Design review of a nanobody against KhpA

The target is KhpA, a small RNA-binding protein from Bacillota. The site is a mostly helical face on which hydrophobic side chains lie between charged ones.

Target sequence: MEKLLIAMVEDLVDDKSAIRVTVDEPKEDGTVVYHLHVAPDDMGRVIGKQGRIAKAIRTIMRAGAVRYNQKVMVEID

Starting nanobody (VHH): EVQLVESGGGQVETGGSLRLSCQASGSTSNIIFMAWFRQRPGKEREFVATIVLSSGITTYGSSVKGRFTISRDNAKSTVYLQMNSLKPEDTAVYYCYALTSSGESWGQGTQVTVSS

Residues are numbered sequentially along each chain, not by an antibody scheme. All structures and binding effects here were computed, and none was measured.

In the starting model, the binder's CDR1 residues I32 and F33 lay against target M8. In CDR2, V52 met target A7 and S54 hydrogen-bonded to target D11. Framework F47 covered target I60 and A63, and L99 in CDR3 rested on target I53 and A56. Every change below was made in the binder and compared with the parent, meaning the best design up to that point.

1. There was reason to expect that S54Y, L99M and S101V together made binding weaker. The variant had no reliable modelled pose, so its contacts could not be read. Replacing the small S54 with tyrosine may have cost the hydrogen bond to target D11, but the two CDR3 changes could equally have been responsible.

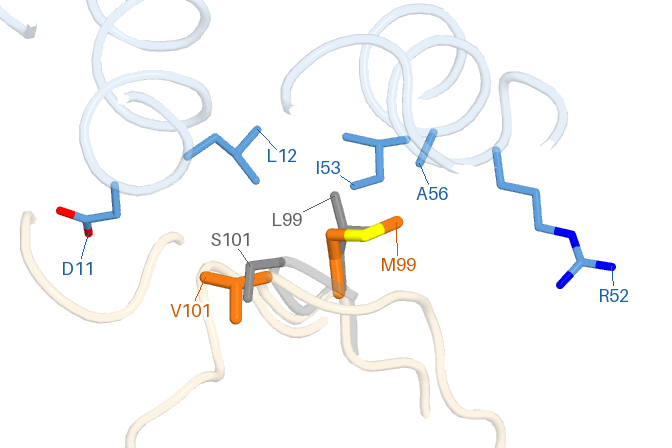
L99M and S101V near target D11, L12, I53 and A56, with old side chains in gray, new ones in orange and target residues in blue. Each close-up shows one of several predicted models, with close polar atoms joined by dashes; the text follows the consensus of the predictions, so the two can differ.

2. The predicted effect of I32V, L99V and E104D on binding was favorable. In CDR3, E104 had made no stable contact, whereas the shorter D104 formed a salt bridge with target R52. V32 kept target D11 and L12 but let go of M8, and V99 kept I53 but left A56. Binder F33 gained target I57, and binder V52 gained target M8. Shorter side chains may have let the surfaces settle together, though no change was tested alone. This variant became the parent.

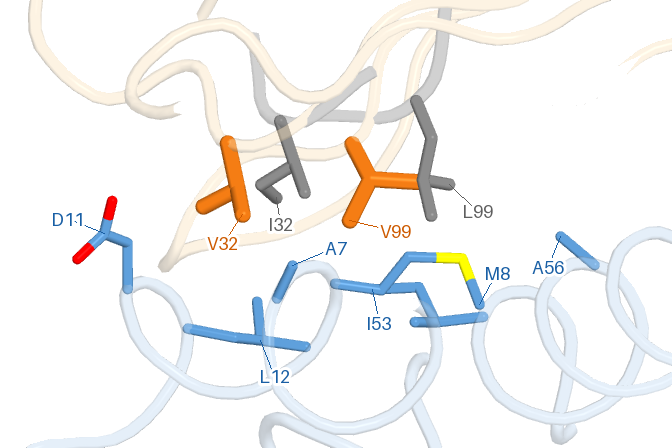
I32V and L99V beside target M8, D11, L12, I53 and A56.

3. After F33I and T100S, the binder was predicted to hold the target much more loosely than the parent did. F33 had spanned target M8, I57 and I60, but isoleucine no longer reached I57, and binder F47 and V52 also lost contacts. Position 100 only grazed the target either way. The missing aromatic ring was the likelier cause, since it had covered a broad hydrophobic patch.

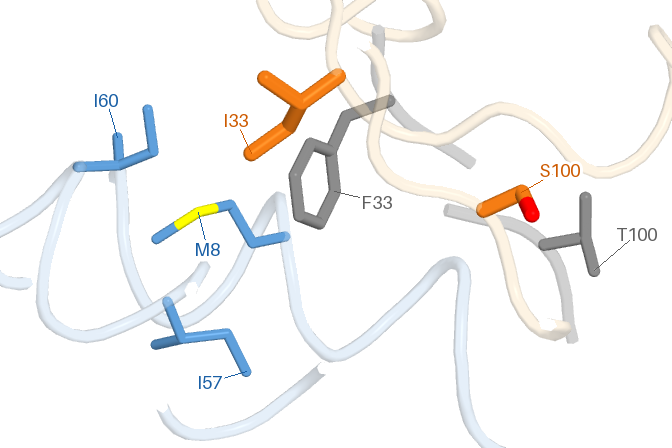
F33I and T100S with target M8, I57 and I60.

4. In terms of predicted binding, T59M and D104Q made the binder inferior to the parent. In CDR2, methionine kept threonine's contact with target L4 and added M1 and G64. The neutral Q104, however, lost the salt bridge and only brushed target R52. The extra packing may not have made up for the lost charge pair.

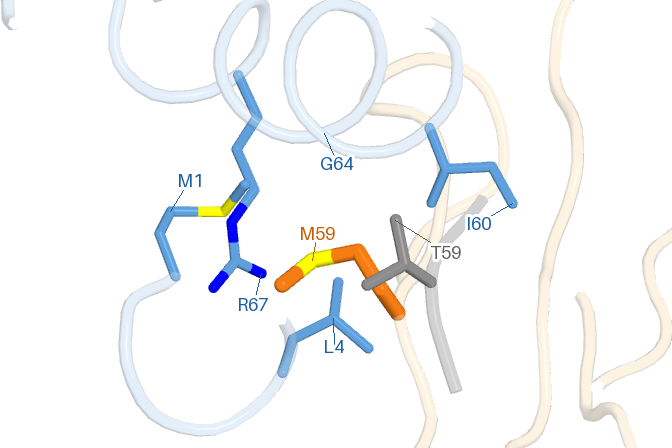
T59M among target M1, L4, I60 and G64.

5. With T50Y and D104P, the binder was expected to bind far less strongly. No dependable pose emerged. Binder T50, in CDR2, had sat against target I60, where a tyrosine might not fit. Proline removed the charge that paired with target R52 and could also have distorted CDR3.

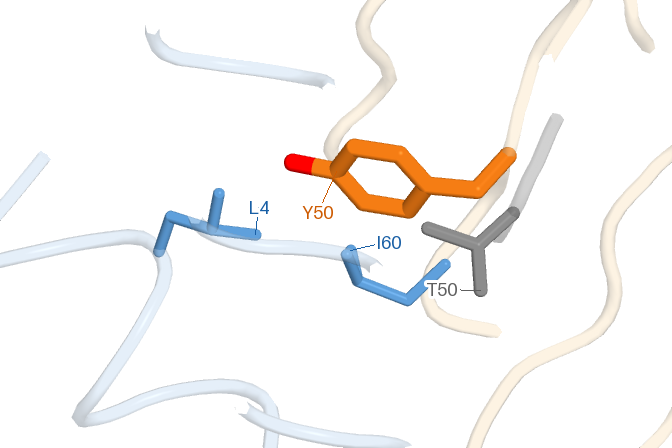
T50Y near target L4 and I60.

6. Under V32D, T59Y and S101L, predicted binding was much worse. The complex could not be modelled with confidence. Aspartate at 32 would have put a negative charge beside target D11 and hydrophobic L12, a plausible penalty, though one inseparable from the larger side chains at 59 and 101.

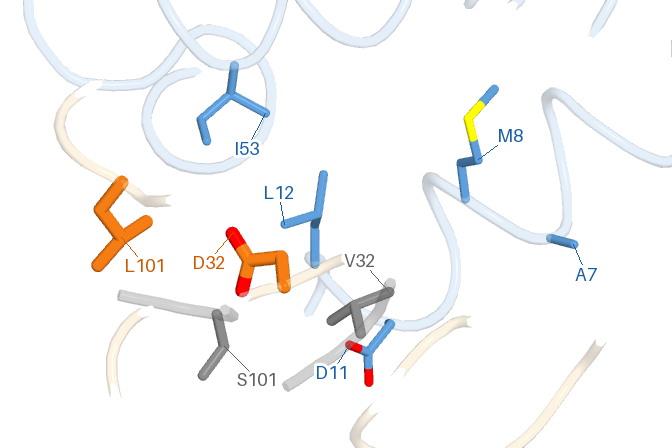
V32D and S101L near target M8, D11, L12 and I53.

7. There was reason to expect that V52W, G103I and D104S weakened binding greatly. The binder's position on the target was left uncertain. V52 had fitted against target A7 and M8, perhaps with no room for tryptophan. The other changes stiffened a flexible CDR3 position and removed the charge facing target R52.

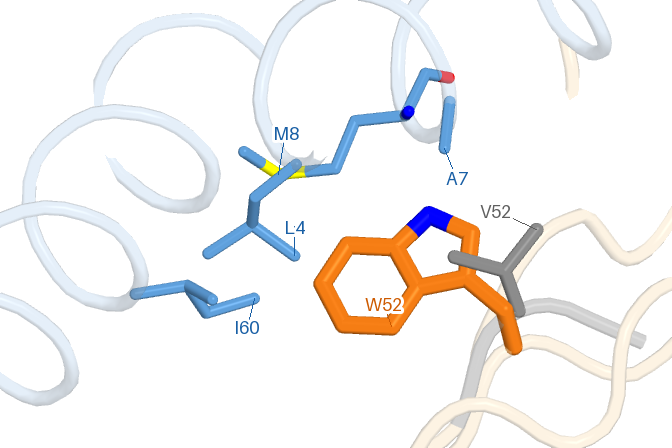
V52W near target L4, A7, M8 and I60.

8. The computed effect of S101R on binding was favorable. Serine had only skimmed target D11, L12 and R45. Arginine formed a salt bridge with target D14 and donated hydrogen bonds to the backbone of D11, L12 and V13, where a helix gives way to a loop. Its own backbone hydrogen-bonded to target R45. A long, positive side chain apparently suited this acidic spot well enough to outweigh the like charge of R45. The variant became the parent.

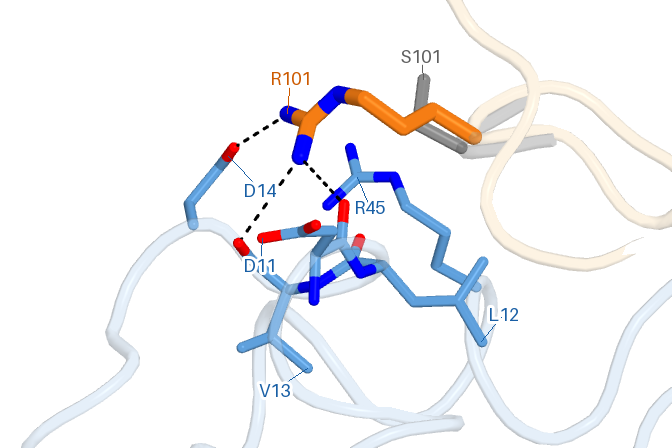
S101R with target D11, L12, V13, D14 and R45.

9. After T50L and R101F, the modelled binder held the target far more loosely than the parent did. Leucine kept threonine's contact with target I60 and added M8. Phenylalanine lay against target L12 but lost all of arginine's polar interactions. That loss probably contributed, although leucine may also have been a poor fit at 50.

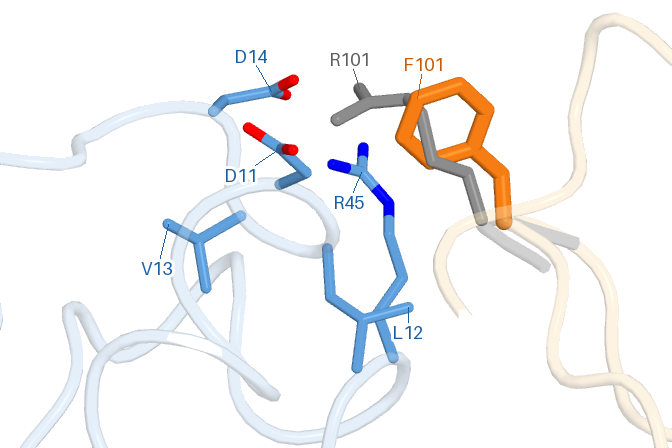
R101F beside target D11, L12, V13, D14 and R45.

10. For predicted binding, S54D, Y97F and G103A left the binder inferior to the parent. At 54, the hydrogen bond to target D11 gave way to two negative charges close together. In CDR3, F97 touched target A56 as tyrosine had, and position 103 remained marginal, but binder D104 lost its salt bridge with target R52. Repulsion and the lost pairing were both plausible causes.

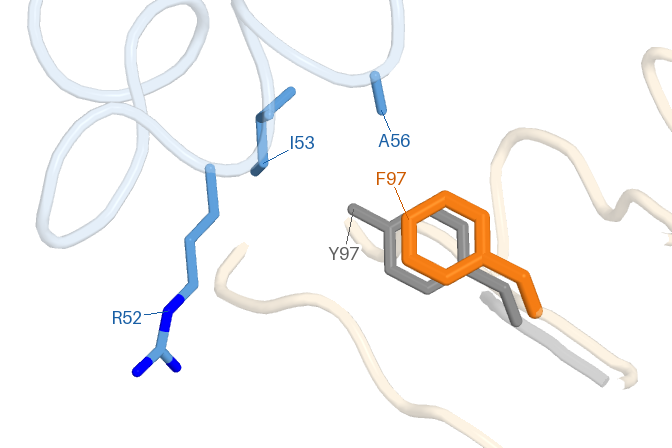
Y97F near target R52, I53 and A56.

11. With V32K alone, the binder was expected to bind much less strongly. Lysine touched target D11 and L12, as valine had, but formed no salt bridge with D11, and binder R101 lost its hydrogen bond to that residue's backbone. A long, charged side chain may have been costly against L12 and may have disturbed R101. An acid nearby was not enough to make lysine useful.

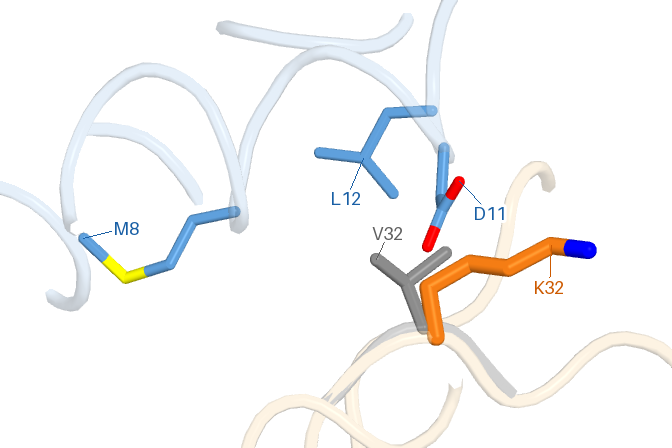
V32K beside target M8, D11 and L12.

12. Under M34V and T50Q, predicted binding was better. Position 34, which normally points into the nanobody core, made no lasting target contact before or after, and Q50 met target I60 as threonine had. Nearby, binder T59 moved from target L4 to I60 and A63, and binder F47 gained target T59, while binder S62 and K65 lost packing against target V66 and R67. This suggested a small reseating, but the contacts did not clearly explain the gain. Both changes entered the parent.

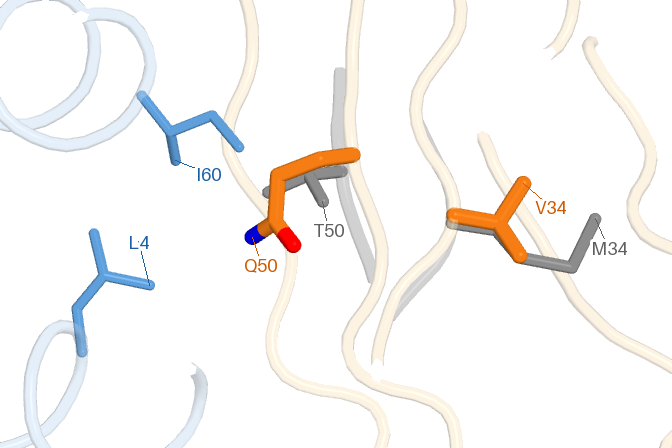
T50Q and M34V with target L4 and I60.

13. There was reason to expect that V32Y, I57M and R101K made binding much weaker. Tyrosine still touched target D11 and L12. In CDR2, position 57 exchanged target K3 for L4 and A7. Lysine at 101 lost arginine's hydrogen bonds and salt bridge, and only brushed target R45. Crowding at 32 and the lost polar contacts were both candidate explanations.

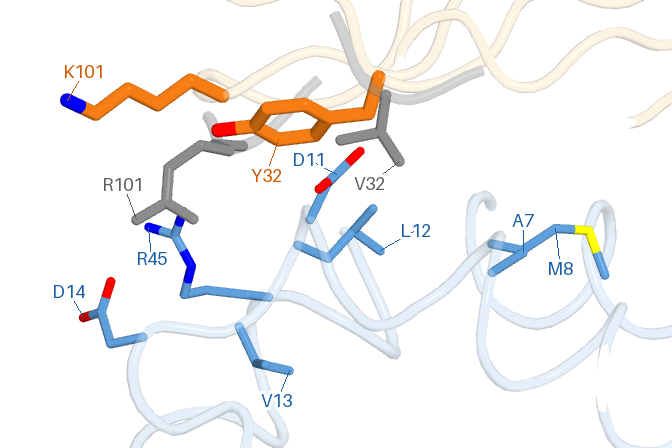
V32Y and R101K near target D11, L12, V13, D14 and R45.

14. The predicted effect of R101K alone was about neutral. Lysine made only glancing contact with target D11, L12 and R45, so the contacts did not explain why it matched arginine. Positive charge near target D11 and D14 may have mattered more than the exact hydrogen bonds. This also pointed to V32Y or I57M as the main problem in variant 13. The parent kept R101.

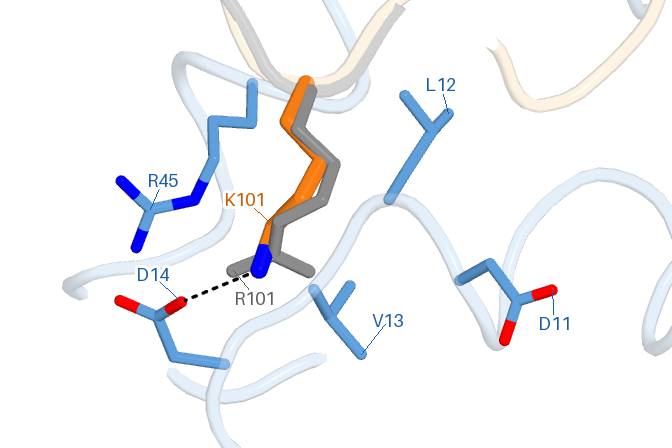
R101K with target D11, L12, V13, D14 and R45.

15. After I57M, Y97F and R101I, the binder was predicted to hold on more loosely than the parent did. Methionine added target L4 and A7 to the K3 contact, and F97 stayed on target A56. Isoleucine at 101 made none of arginine's polar contacts and, unlike lysine, carried no charge. That fitted a preference for a cation there without isolating it.

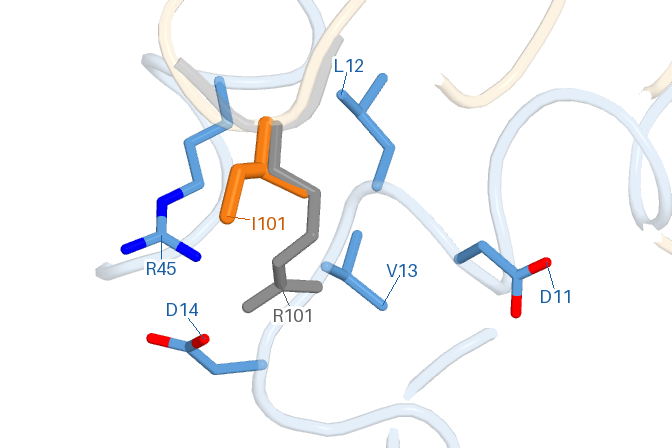
R101I near target D11, L12, V13, D14 and R45.

16. In terms of modelled binding, Y97L and D104R made the binder inferior to the parent. Leucine nearly lost the contact that tyrosine had made with target A56. R104 still lay against target R52, but like charges now replaced the salt bridge, and binder R101 lost its backbone hydrogen bond to target R45. Either change could have loosened CDR3.

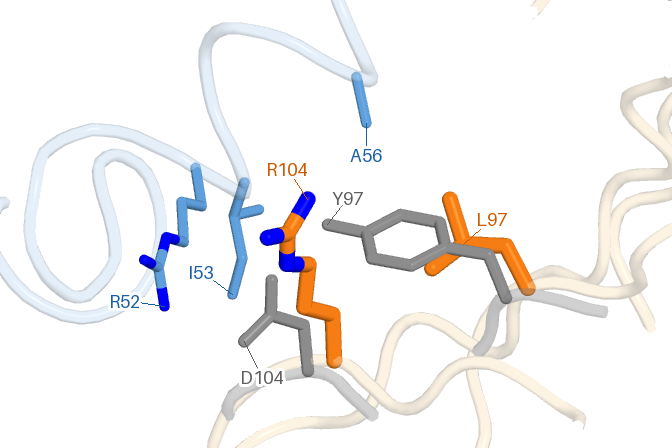
D104R and Y97L beside target R52, I53 and A56.

17. With D104W alone, the binder was expected to bind far less strongly. Tryptophan lay against target K49 and R52 but gave up the salt bridge and the contact with I53, while binder V99 lost target L12. A large ring was apparently no substitute for a compact acid beside these basic residues.

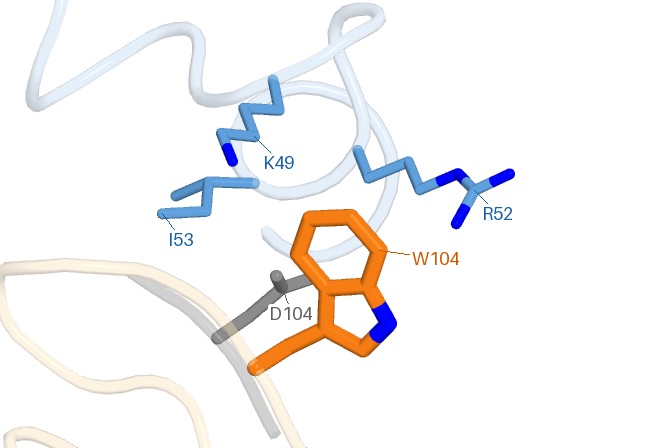
D104W with target K49, R52 and I53.

18. Under T59L and R101G, predicted binding was much worse. Leucine kept target I60 and traded A63 for L4 and G64, and binder F47 lost target T59. Glycine removed the charge and polar contacts at 101 and may have made CDR3 too flexible. The two effects could not be separated.

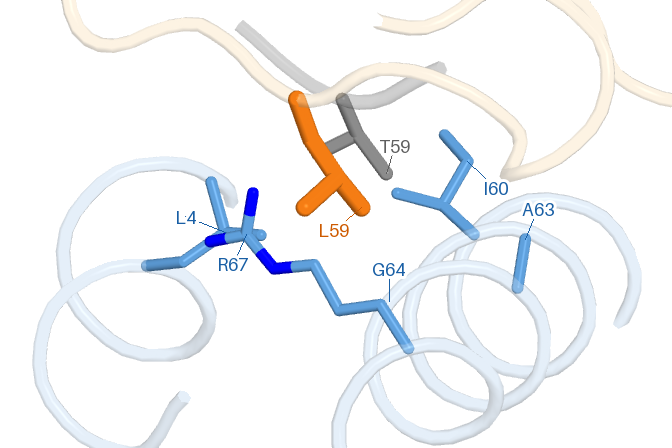
T59L among target L4, I60, A63 and G64.

The best design overall was variant 12, carrying I32V, M34V, T50Q, L99V, S101R and E104D. Its predicted binding was far better than that of the starting design, and its interface was modelled with confidence.

Final sequence: EVQLVESGGGQVETGGSLRLSCQASGSTSNIVFVAWFRQRPGKEREFVAQIVLSSGITTYGSSVKGRFTISRDNAKSTVYLQMNSLKPEDTAVYYCYAVTRSGDSWGQGTQVTVSS

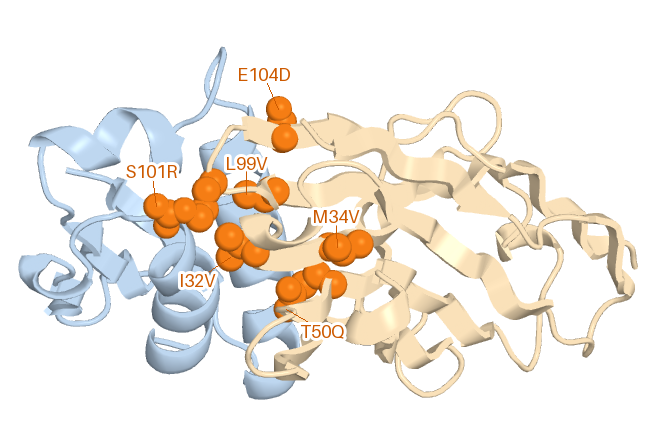
The final complex, with the target in pale blue, the binder in pale orange and side chains that differ from the start as orange spheres.

Against this target, the predictions favored a closely fitted hydrophobic center. Binder F33 covered target M8, I57 and I60, and binder F47 covered target T59, I60 and A63, while Y97 rested on target A56. Around these rings, compact valines at binder positions 32, 52 and 99 met target A7, M8, L12 and I53. Binder Q50 and T59 were suitable neighbors for target I60, and the small, neutral S54 hydrogen-bonded to target D11.

At the edges, the predictions favored complementary charges in CDR3: arginine or lysine at 101, near target D11 and D14, and aspartate at 104, facing target R52. The clearest things to avoid, each tested alone, were lysine at 32 and tryptophan at 104. Combined changes also argued, less firmly, against shrinking F33, putting large rings at 32, 50 or 52, placing an acid beside target D11, and removing the charge at 101 or 104. Extra hydrophobic contact at binder positions 57 or 59 never came with a predicted gain when those residues were enlarged or replaced.